Researcher: The target is a phage tail assembly protein, possibly just one domain of it, and the binder is a 68-residue minibinder.

Target sequence: MTTKKLPDYLKLNEQTGHIDITLARPLNVDGANVTVLRMREPTVADQEVAVDAAGSDASREIAMFANLCEVSPDQIRKMALRDYKRLQEAFVNFTI

Starting binder: EEEEEEEEEEEERLDEILTMLYRLHFRVEMDKVKVLKENGEISEEVEEIFRAAKRVIVSFIYAVRELQ

Predicted structure:
């Protein structure tokens, strides 16, 4: 299933393997308004950390995205839901 | 007017379904890693089951996005 075109808000860097996610609503990260989050490719170790984390599936997912994007879980929780869905979509594209 | 409100309500339902499908996909990935961690390995048969589950979830995601 490699024929589906990525949406315009997702940009894959084939050299580094990260995906840049353009946000519809800027996110405040340590006083700066960020309009693009960079999600690095998850490793097995990243997934093991998420498996060992306590909490709901939602909390584990948020922690995973925070780690991959190098922001805090609280910053992820403050995202617009439309932008959170963009992170979910980026994650799925790493595992196809 | 009424058509616009119905379209907005349908879009919200589709967004909710997508969020749930993406999270289900995340859950399947976590379960696969859990099997690998607990057993030290994962058989080809079990890995194929997880792969099939992910492919089904992804096909539902594509179908829902086609309605948007």
């Amino acid at each position: 299933m490699t024929t589906k075109k990525l949406p315009d808000y997702l940009k894959l860097n084939e050299q580094t393997g990260h995906i840049d996610i353009t946000l519809a609503r800027p996110l405040n990260v340590d006083g700066a308004n960020v309009t693009v989050l960079r999600m690095r490719e998850p490793t097995v170790a990243d997934q093991e950390v998420a498996v060992d984390a306590a909490g709901s599936d939602a909390s584990r997912e948020i922690a995973m995205f925070a780690n991959l994007c190098e922001v805090s879980p609280d910053q992820i929780r403050k995202m617009a839901l439309r932008d959170y869905k963009r992170l979910q979509e980026a994650f799925v594209n790493f595992t196809i | 007017e009424e058509e616009e409100e119905e379209e907005e309500e349908e879009e919200e339902r589709l967004d909710e379904i997508l969020t749930m499908l993406y999270r289900l996909h995340f859950r399947v990935e976590m379960d696969k890693v859990k099997v690998l961690k607990e057993n030290g390995e994962i058989s080809e048969e079990v890995e194929e089951i997880f792969r099939a589950a992910k492919r089904v979830i992804v096909s539902f995601i594509y179908a829902v996005r086609e309605l948007q």

Where is the site?

Modeller: It is mostly helical, combining hydrophobic target residues such as Val51, Met64, Phe91 and Val92 with charged ones such as Asp57, Glu61 and Lys85. The binder's first helix makes most of the contacts. All structures and binding outcomes here are computed, not measured.

Researcher: The first design is p.His25Tyr + p.Arg65Lys. The binder's His25 rests on target Val92 and Thr95, hydrogen bonding to the latter, while Arg65 forms a salt bridge with target Glu89. What happens?

Modeller: Computed binding goes up sharply, making this the baseline, the best design so far and the one that further edits build on. Tyr25 keeps the histidine's contacts, reaches target Phe91 and hydrogen bonds to the backbone of Thr95 and Ile96. Lys65 preserves the salt bridge. The longer aromatic side chain seems the likelier cause, though the edits are not separated.

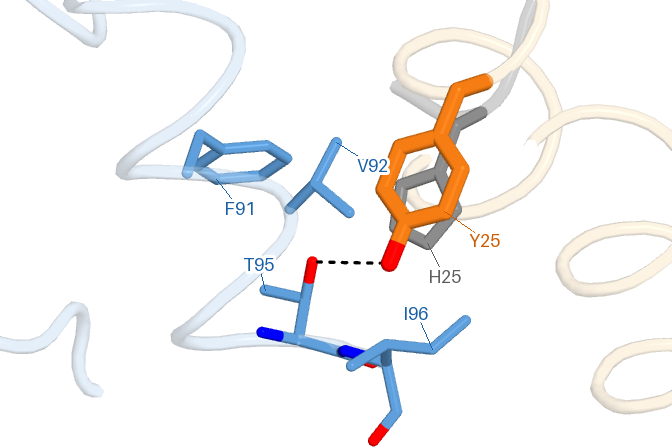
The p.His25Tyr edit beside target Phe91, Val92, Thr95 and Ile96, with the old side chain gray, the new one orange and target residues blue. The close-ups each come from a single predicted structure, whose polar contacts are dashed; the text goes by what most predictions agree on, which may be fewer bonds.

Researcher: What about p.Met30Val + p.Lys34Phe? Met30 lies against target Gln47, Ala50 and Val51, and Lys34 against Val51.

Modeller: That is predicted to bind much worse. Both new residues touch only Val51, and the binder's Glu29 loses a hydrogen bond to target Gln47. Valine may be too short to replace methionine, or the rigid phenylalanine may fit poorly.

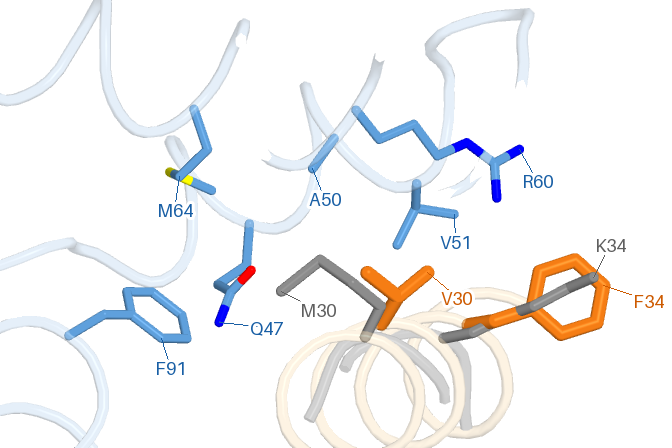
The p.Met30Val + p.Lys34Phe edits with target Gln47, Ala50, Val51, Arg60, Met64 and Phe91.

Researcher: Take p.Leu18Tyr + p.Phe26Gln. Leu18 touches target Lys85, and Phe26 sits among target Arg60, Glu61, Met64 and Phe91.

Modeller: Computed binding goes down a long way. Tyr18 still meets Lys85. Gln26 keeps Phe91 and hydrogen bonds to Glu61 but leaves Arg60 and Met64, while the binder's Arg23 slips off target Asp57 and Ala58. The bulkier residue at 18 could be responsible as easily as the change at 26.

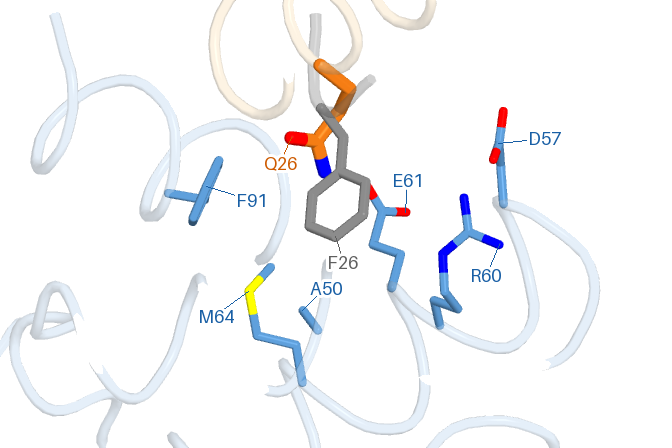
The p.Phe26Gln edit with target Arg60, Glu61, Met64 and Phe91.

Researcher: And p.Tyr22Ala + p.Lys34Ala? Tyr22 covers target Gln88, Glu89 and Val92, while Lys34 leans on Val51.

Modeller: The pair is predicted to bind far worse. Ala34 still touches Val51, but Ala22 reaches only Gln88. Losing the ring's broad coverage is a plausible cause, although shortening Lys34 may contribute.

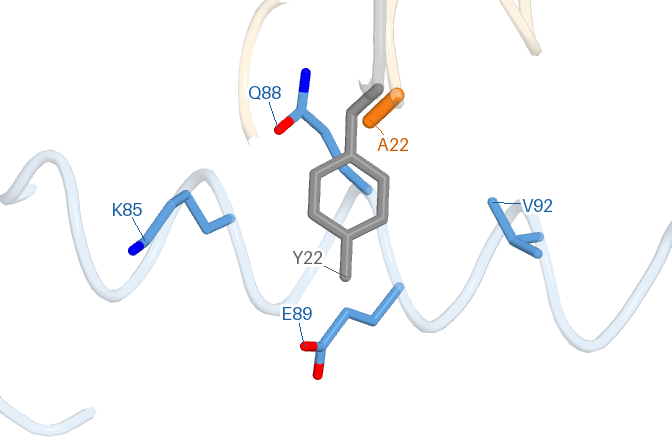
The p.Tyr22Ala edit with target Lys85, Gln88, Glu89 and Val92.

Researcher: Consider p.Arg23Lys + p.Tyr25Val. Arg23 contacts target Asp57 and Ala58 and pairs with Glu61. Tyr25 lies on target Phe91, Val92 and Thr95, hydrogen bonding to Thr95 and Ile96.

Modeller: There is a large drop in computed binding. Lys23 only grazes target Glu61 and Gln88, so keeping the charge does not keep the salt bridge. Val25 retains just Val92 and has no hydroxyl for hydrogen bonding. Either loss could matter.

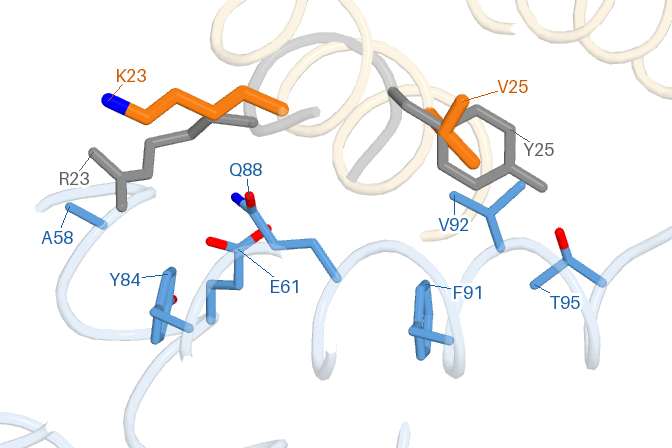
The p.Arg23Lys + p.Tyr25Val edits with target Ala58, Glu61, Phe91, Val92 and Thr95.

Researcher: How does p.Thr19Val + p.Glu29His fare? Thr19 brushes target Leu81, Lys85 and Gln88. Glu29 hydrogen bonds to target Gln47 and rests on Phe91 and Thr95.

Modeller: It is predicted to bind better and becomes the baseline. Val19 settles against target Leu81 and Tyr84, with a backbone hydrogen bond to Gln88, and His29 keeps the glutamate's partners. The binder's Arg23 also gains a hydrogen bond to Tyr84. Replacing threonine's hydroxyl with a methyl probably suits that hydrophobic patch, but histidine may help too.

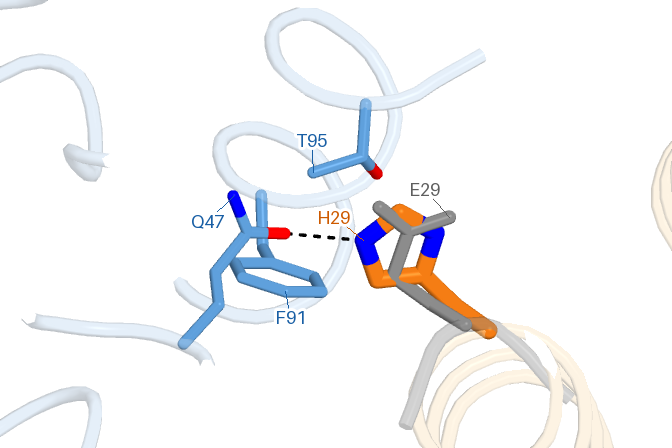
The p.Glu29His edit with target Gln47, Phe91 and Thr95.

Researcher: In the second helix, what about p.Ala63Glu + p.Glu66Ala? Neither residue has a steady contact with the target.

Modeller: Computed binding is essentially unchanged, so the baseline stays. The replacements make no lasting contact either, which likely explains why moving the charge matters little.

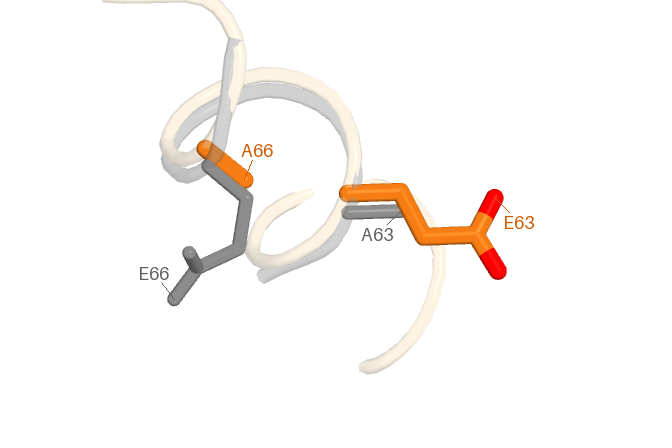
The p.Ala63Glu + p.Glu66Ala edits, with no target residue near enough to draw.

Researcher: Now p.Tyr25Val + p.Arg27Tyr. Tyr25 has its packing on target Phe91 and Val92 and its hydrogen bonds to Thr95 and Ile96. Arg27 forms a salt bridge with target Asp57.

Modeller: This design is predicted to bind much worse. Val25 again holds only Val92, and Tyr27 touches Asp57 without the charge pairing. Both designs containing Val25 fall steeply, which suggests that the tyrosine at 25 matters, though each carries another edit.

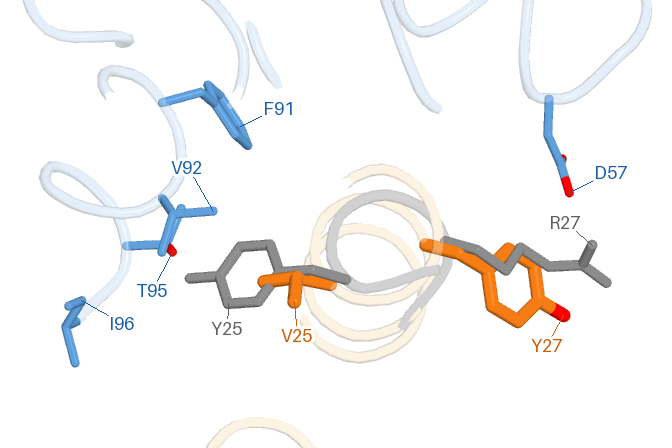
The p.Tyr25Val + p.Arg27Tyr edits with target Asp57, Phe91, Val92, Thr95 and Ile96.

Researcher: What does p.Glu11Asn + p.Glu66Ala do? Neither glutamate stays in touch with the target.

Modeller: Predicted binding holds level. The new residues are also off the interface, so these negative charges appear dispensable.

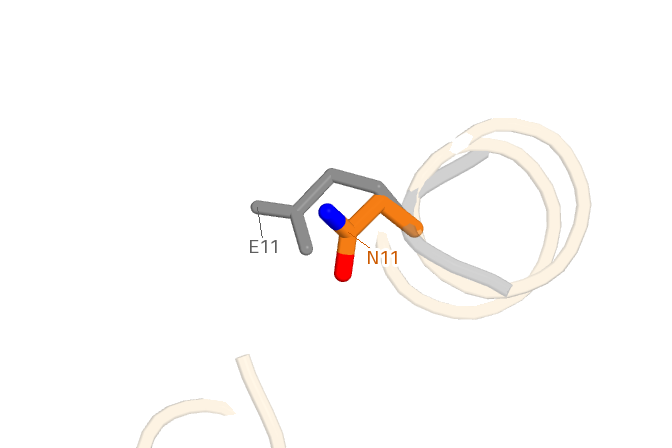
The p.Glu11Asn edit, with no target residue within drawing range.

Researcher: And p.Glu16Val + p.Ser59Ala? Glu16 touches target Leu81, while Ser59 has no regular partner.

Modeller: It is predicted to bind about as well as the baseline. Val16 keeps Leu81 and Ala59 gains nothing. A hydrophobic residue beside a leucine brings no evident benefit here, perhaps because the contact is peripheral.

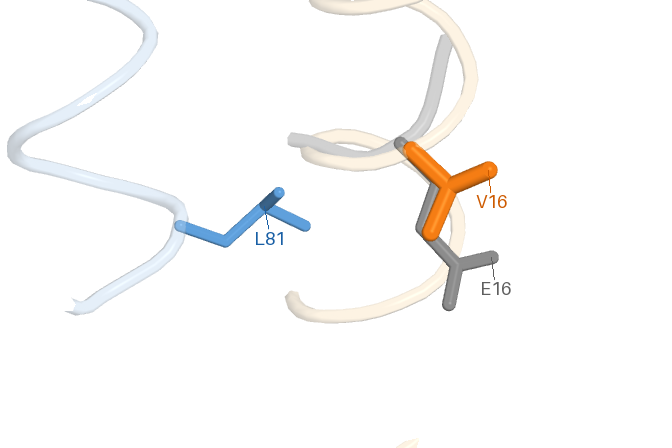
The p.Glu16Val edit with target Leu81.

Researcher: Take p.Met20Ala + p.Ser59Ala, where neither original residue engages the target consistently.

Modeller: Computed binding hardly moves. Neither alanine makes a steady contact, so even within the binding helix, Met20 seems to contribute little.

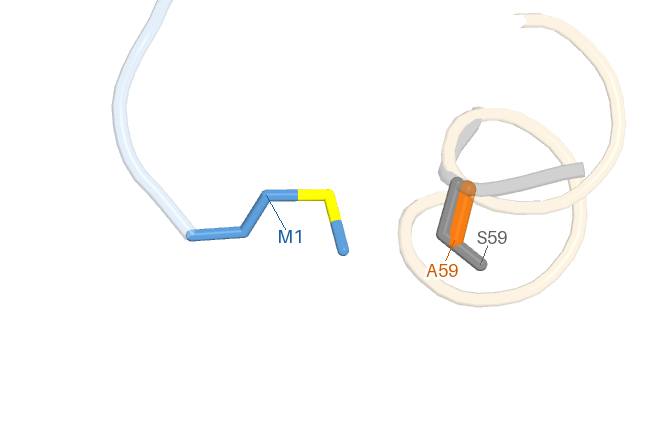
The p.Ser59Ala edit with target Met1.

Researcher: What about p.Ala52Ser + p.Val56Ala? Both sit in the second helix without stable target contacts.

Modeller: The prediction stays about the same. Both positions remain unengaged. The binder's Gln68 picks up a hydrogen bond to target Lys85, with no apparent benefit.

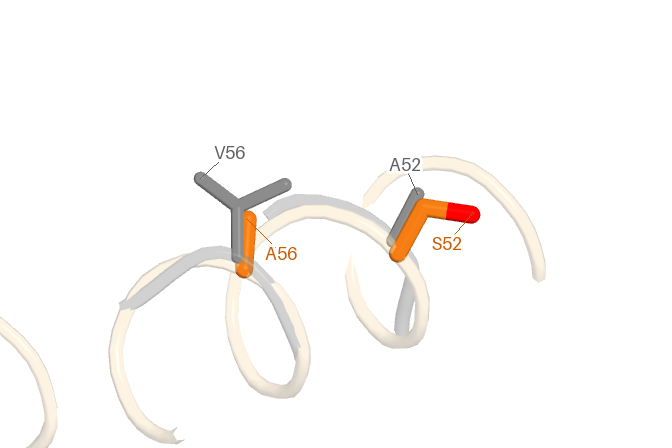
The p.Ala52Ser + p.Val56Ala edits, with no target residue close enough to show.

Researcher: And p.Ser59Ala + p.Tyr62Asp? In the baseline, neither residue has a persistent target contact.

Modeller: Again, computed binding is comparable. Ala59 and Asp62 find no steady partner, which is presumably why trading a ring for a charge is tolerated.

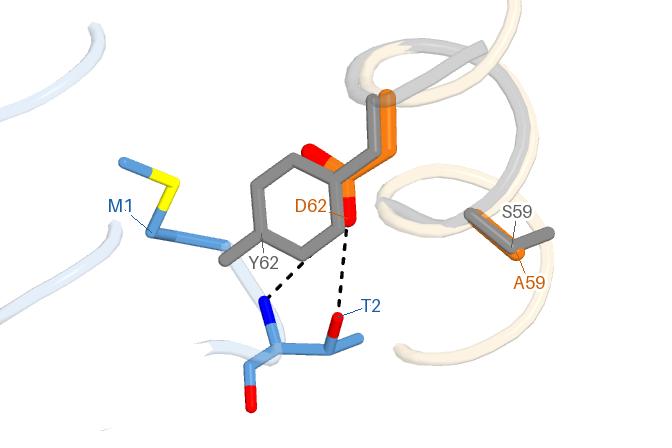
The p.Ser59Ala + p.Tyr62Asp edits with target Met1 and Thr2.

Researcher: Consider p.Arg27Phe + p.Gln68Leu. Arg27 pairs with target Asp57, and Gln68, at the binder's tip, only skims target Lys85.

Modeller: That is predicted to bind worse. Phe27 touches Asp57 without a salt bridge, and Leu68 stays marginal. The binder's Arg23 also loses its packing on Asp57, and Asp15 its packing on Lys85. A rigid hydrophobic ring may sit badly beside the aspartate, though the edit at 68 cannot be excluded.

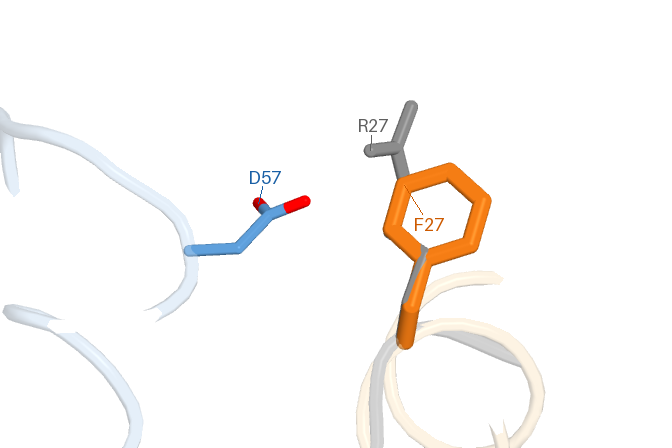
The p.Arg27Phe edit with target Asp57.

Researcher: How about p.Glu16Trp + p.Phe26Thr? Glu16 meets target Leu81, and Phe26 contacts target Arg60, Glu61, Met64 and Phe91.

Modeller: Computed binding is roughly unchanged. Trp16 stays on Leu81. Thr26 gives up Arg60 and Met64 but keeps Phe91 and hydrogen bonds to Glu61, while the binder's Met30 gains target Ala50 and Val51. Those gains or the tryptophan may compensate. Gln26 makes similar contacts, so the missing ring alone is unlikely to explain that design's fall.

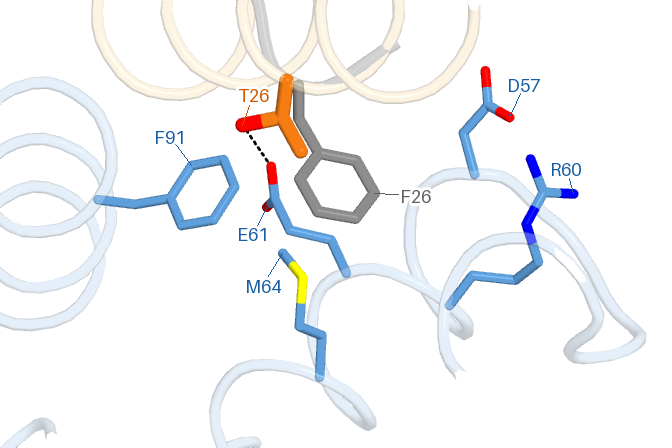
The p.Phe26Thr edit with target Asp57, Arg60, Glu61, Met64 and Phe91.

Researcher: And p.Phe26Tyr + p.Arg27Met? Phe26 has those same neighbours, and Arg27 its salt bridge to target Asp57.

Modeller: It is predicted to bind much like the baseline, which stays. Tyr26 keeps the phenylalanine's contacts, and Met27 rests on Asp57 without a charge. The salt bridge therefore seems optional, at least alongside Tyr26. Flexible methionine may fit where the rings tried at 27 do not.

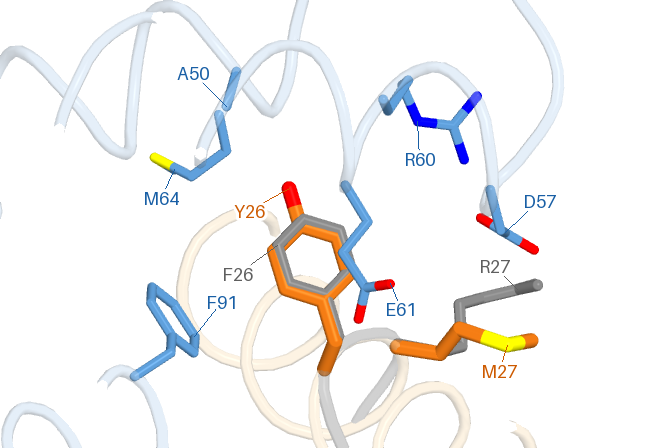
The p.Phe26Tyr + p.Arg27Met edits with target Asp57, Arg60, Glu61, Met64 and Phe91.

Researcher: Which design is best overall?

Modeller: The one carrying p.Thr19Val + p.His25Tyr + p.Glu29His + p.Arg65Lys. It is predicted to bind far better than the start, with a confidently modelled interface.

Final binder: EEEEEEEEEEEERLDEILVMLYRLYFRVHMDKVKVLKENGEISEEVEEIFRAAKRVIVSFIYAVKELQ

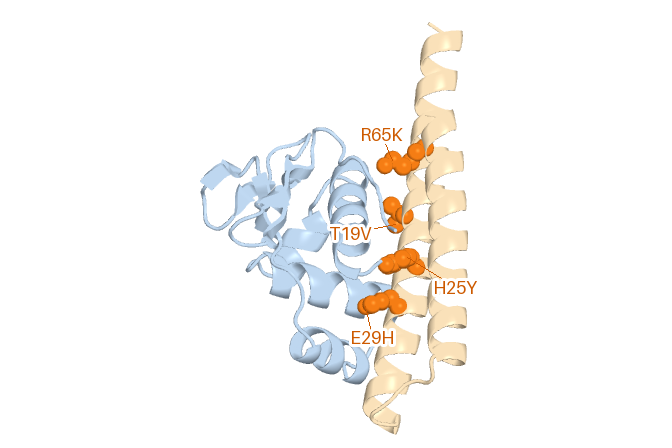
The whole final complex, with the target pale blue, the binder pale orange and side chains that differ from the start as orange spheres.

Researcher: So what does this target want from a binder?

Modeller: The predictions favor a helix with tyrosine at binder position 25, packing on target Phe91 and Val92 and hydrogen bonding to Thr95 and Ile96. They also favor Tyr22 across target Gln88, Glu89 and Val92, Arg23 against Glu61, valine at 19 beside Leu81 and Tyr84, and histidine at 29 near Gln47. Binder Asp15, Lys37 and Lys65 supply complementary charges for target Lys85, Asp52 and Glu89.

Position 26 accepts phenylalanine, tyrosine or threonine in the combinations tried, and 27 suits a long, flexible side chain. Position 16 and the positions tried outside the interface are permissive. Because the edits come in pairs, individual roles remain inferences, but the predictions argue against shrinking Tyr22 or Tyr25, swapping Arg23 for lysine, placing a ring at 27, and combining Val30 with Phe34 or Tyr18 with Gln26.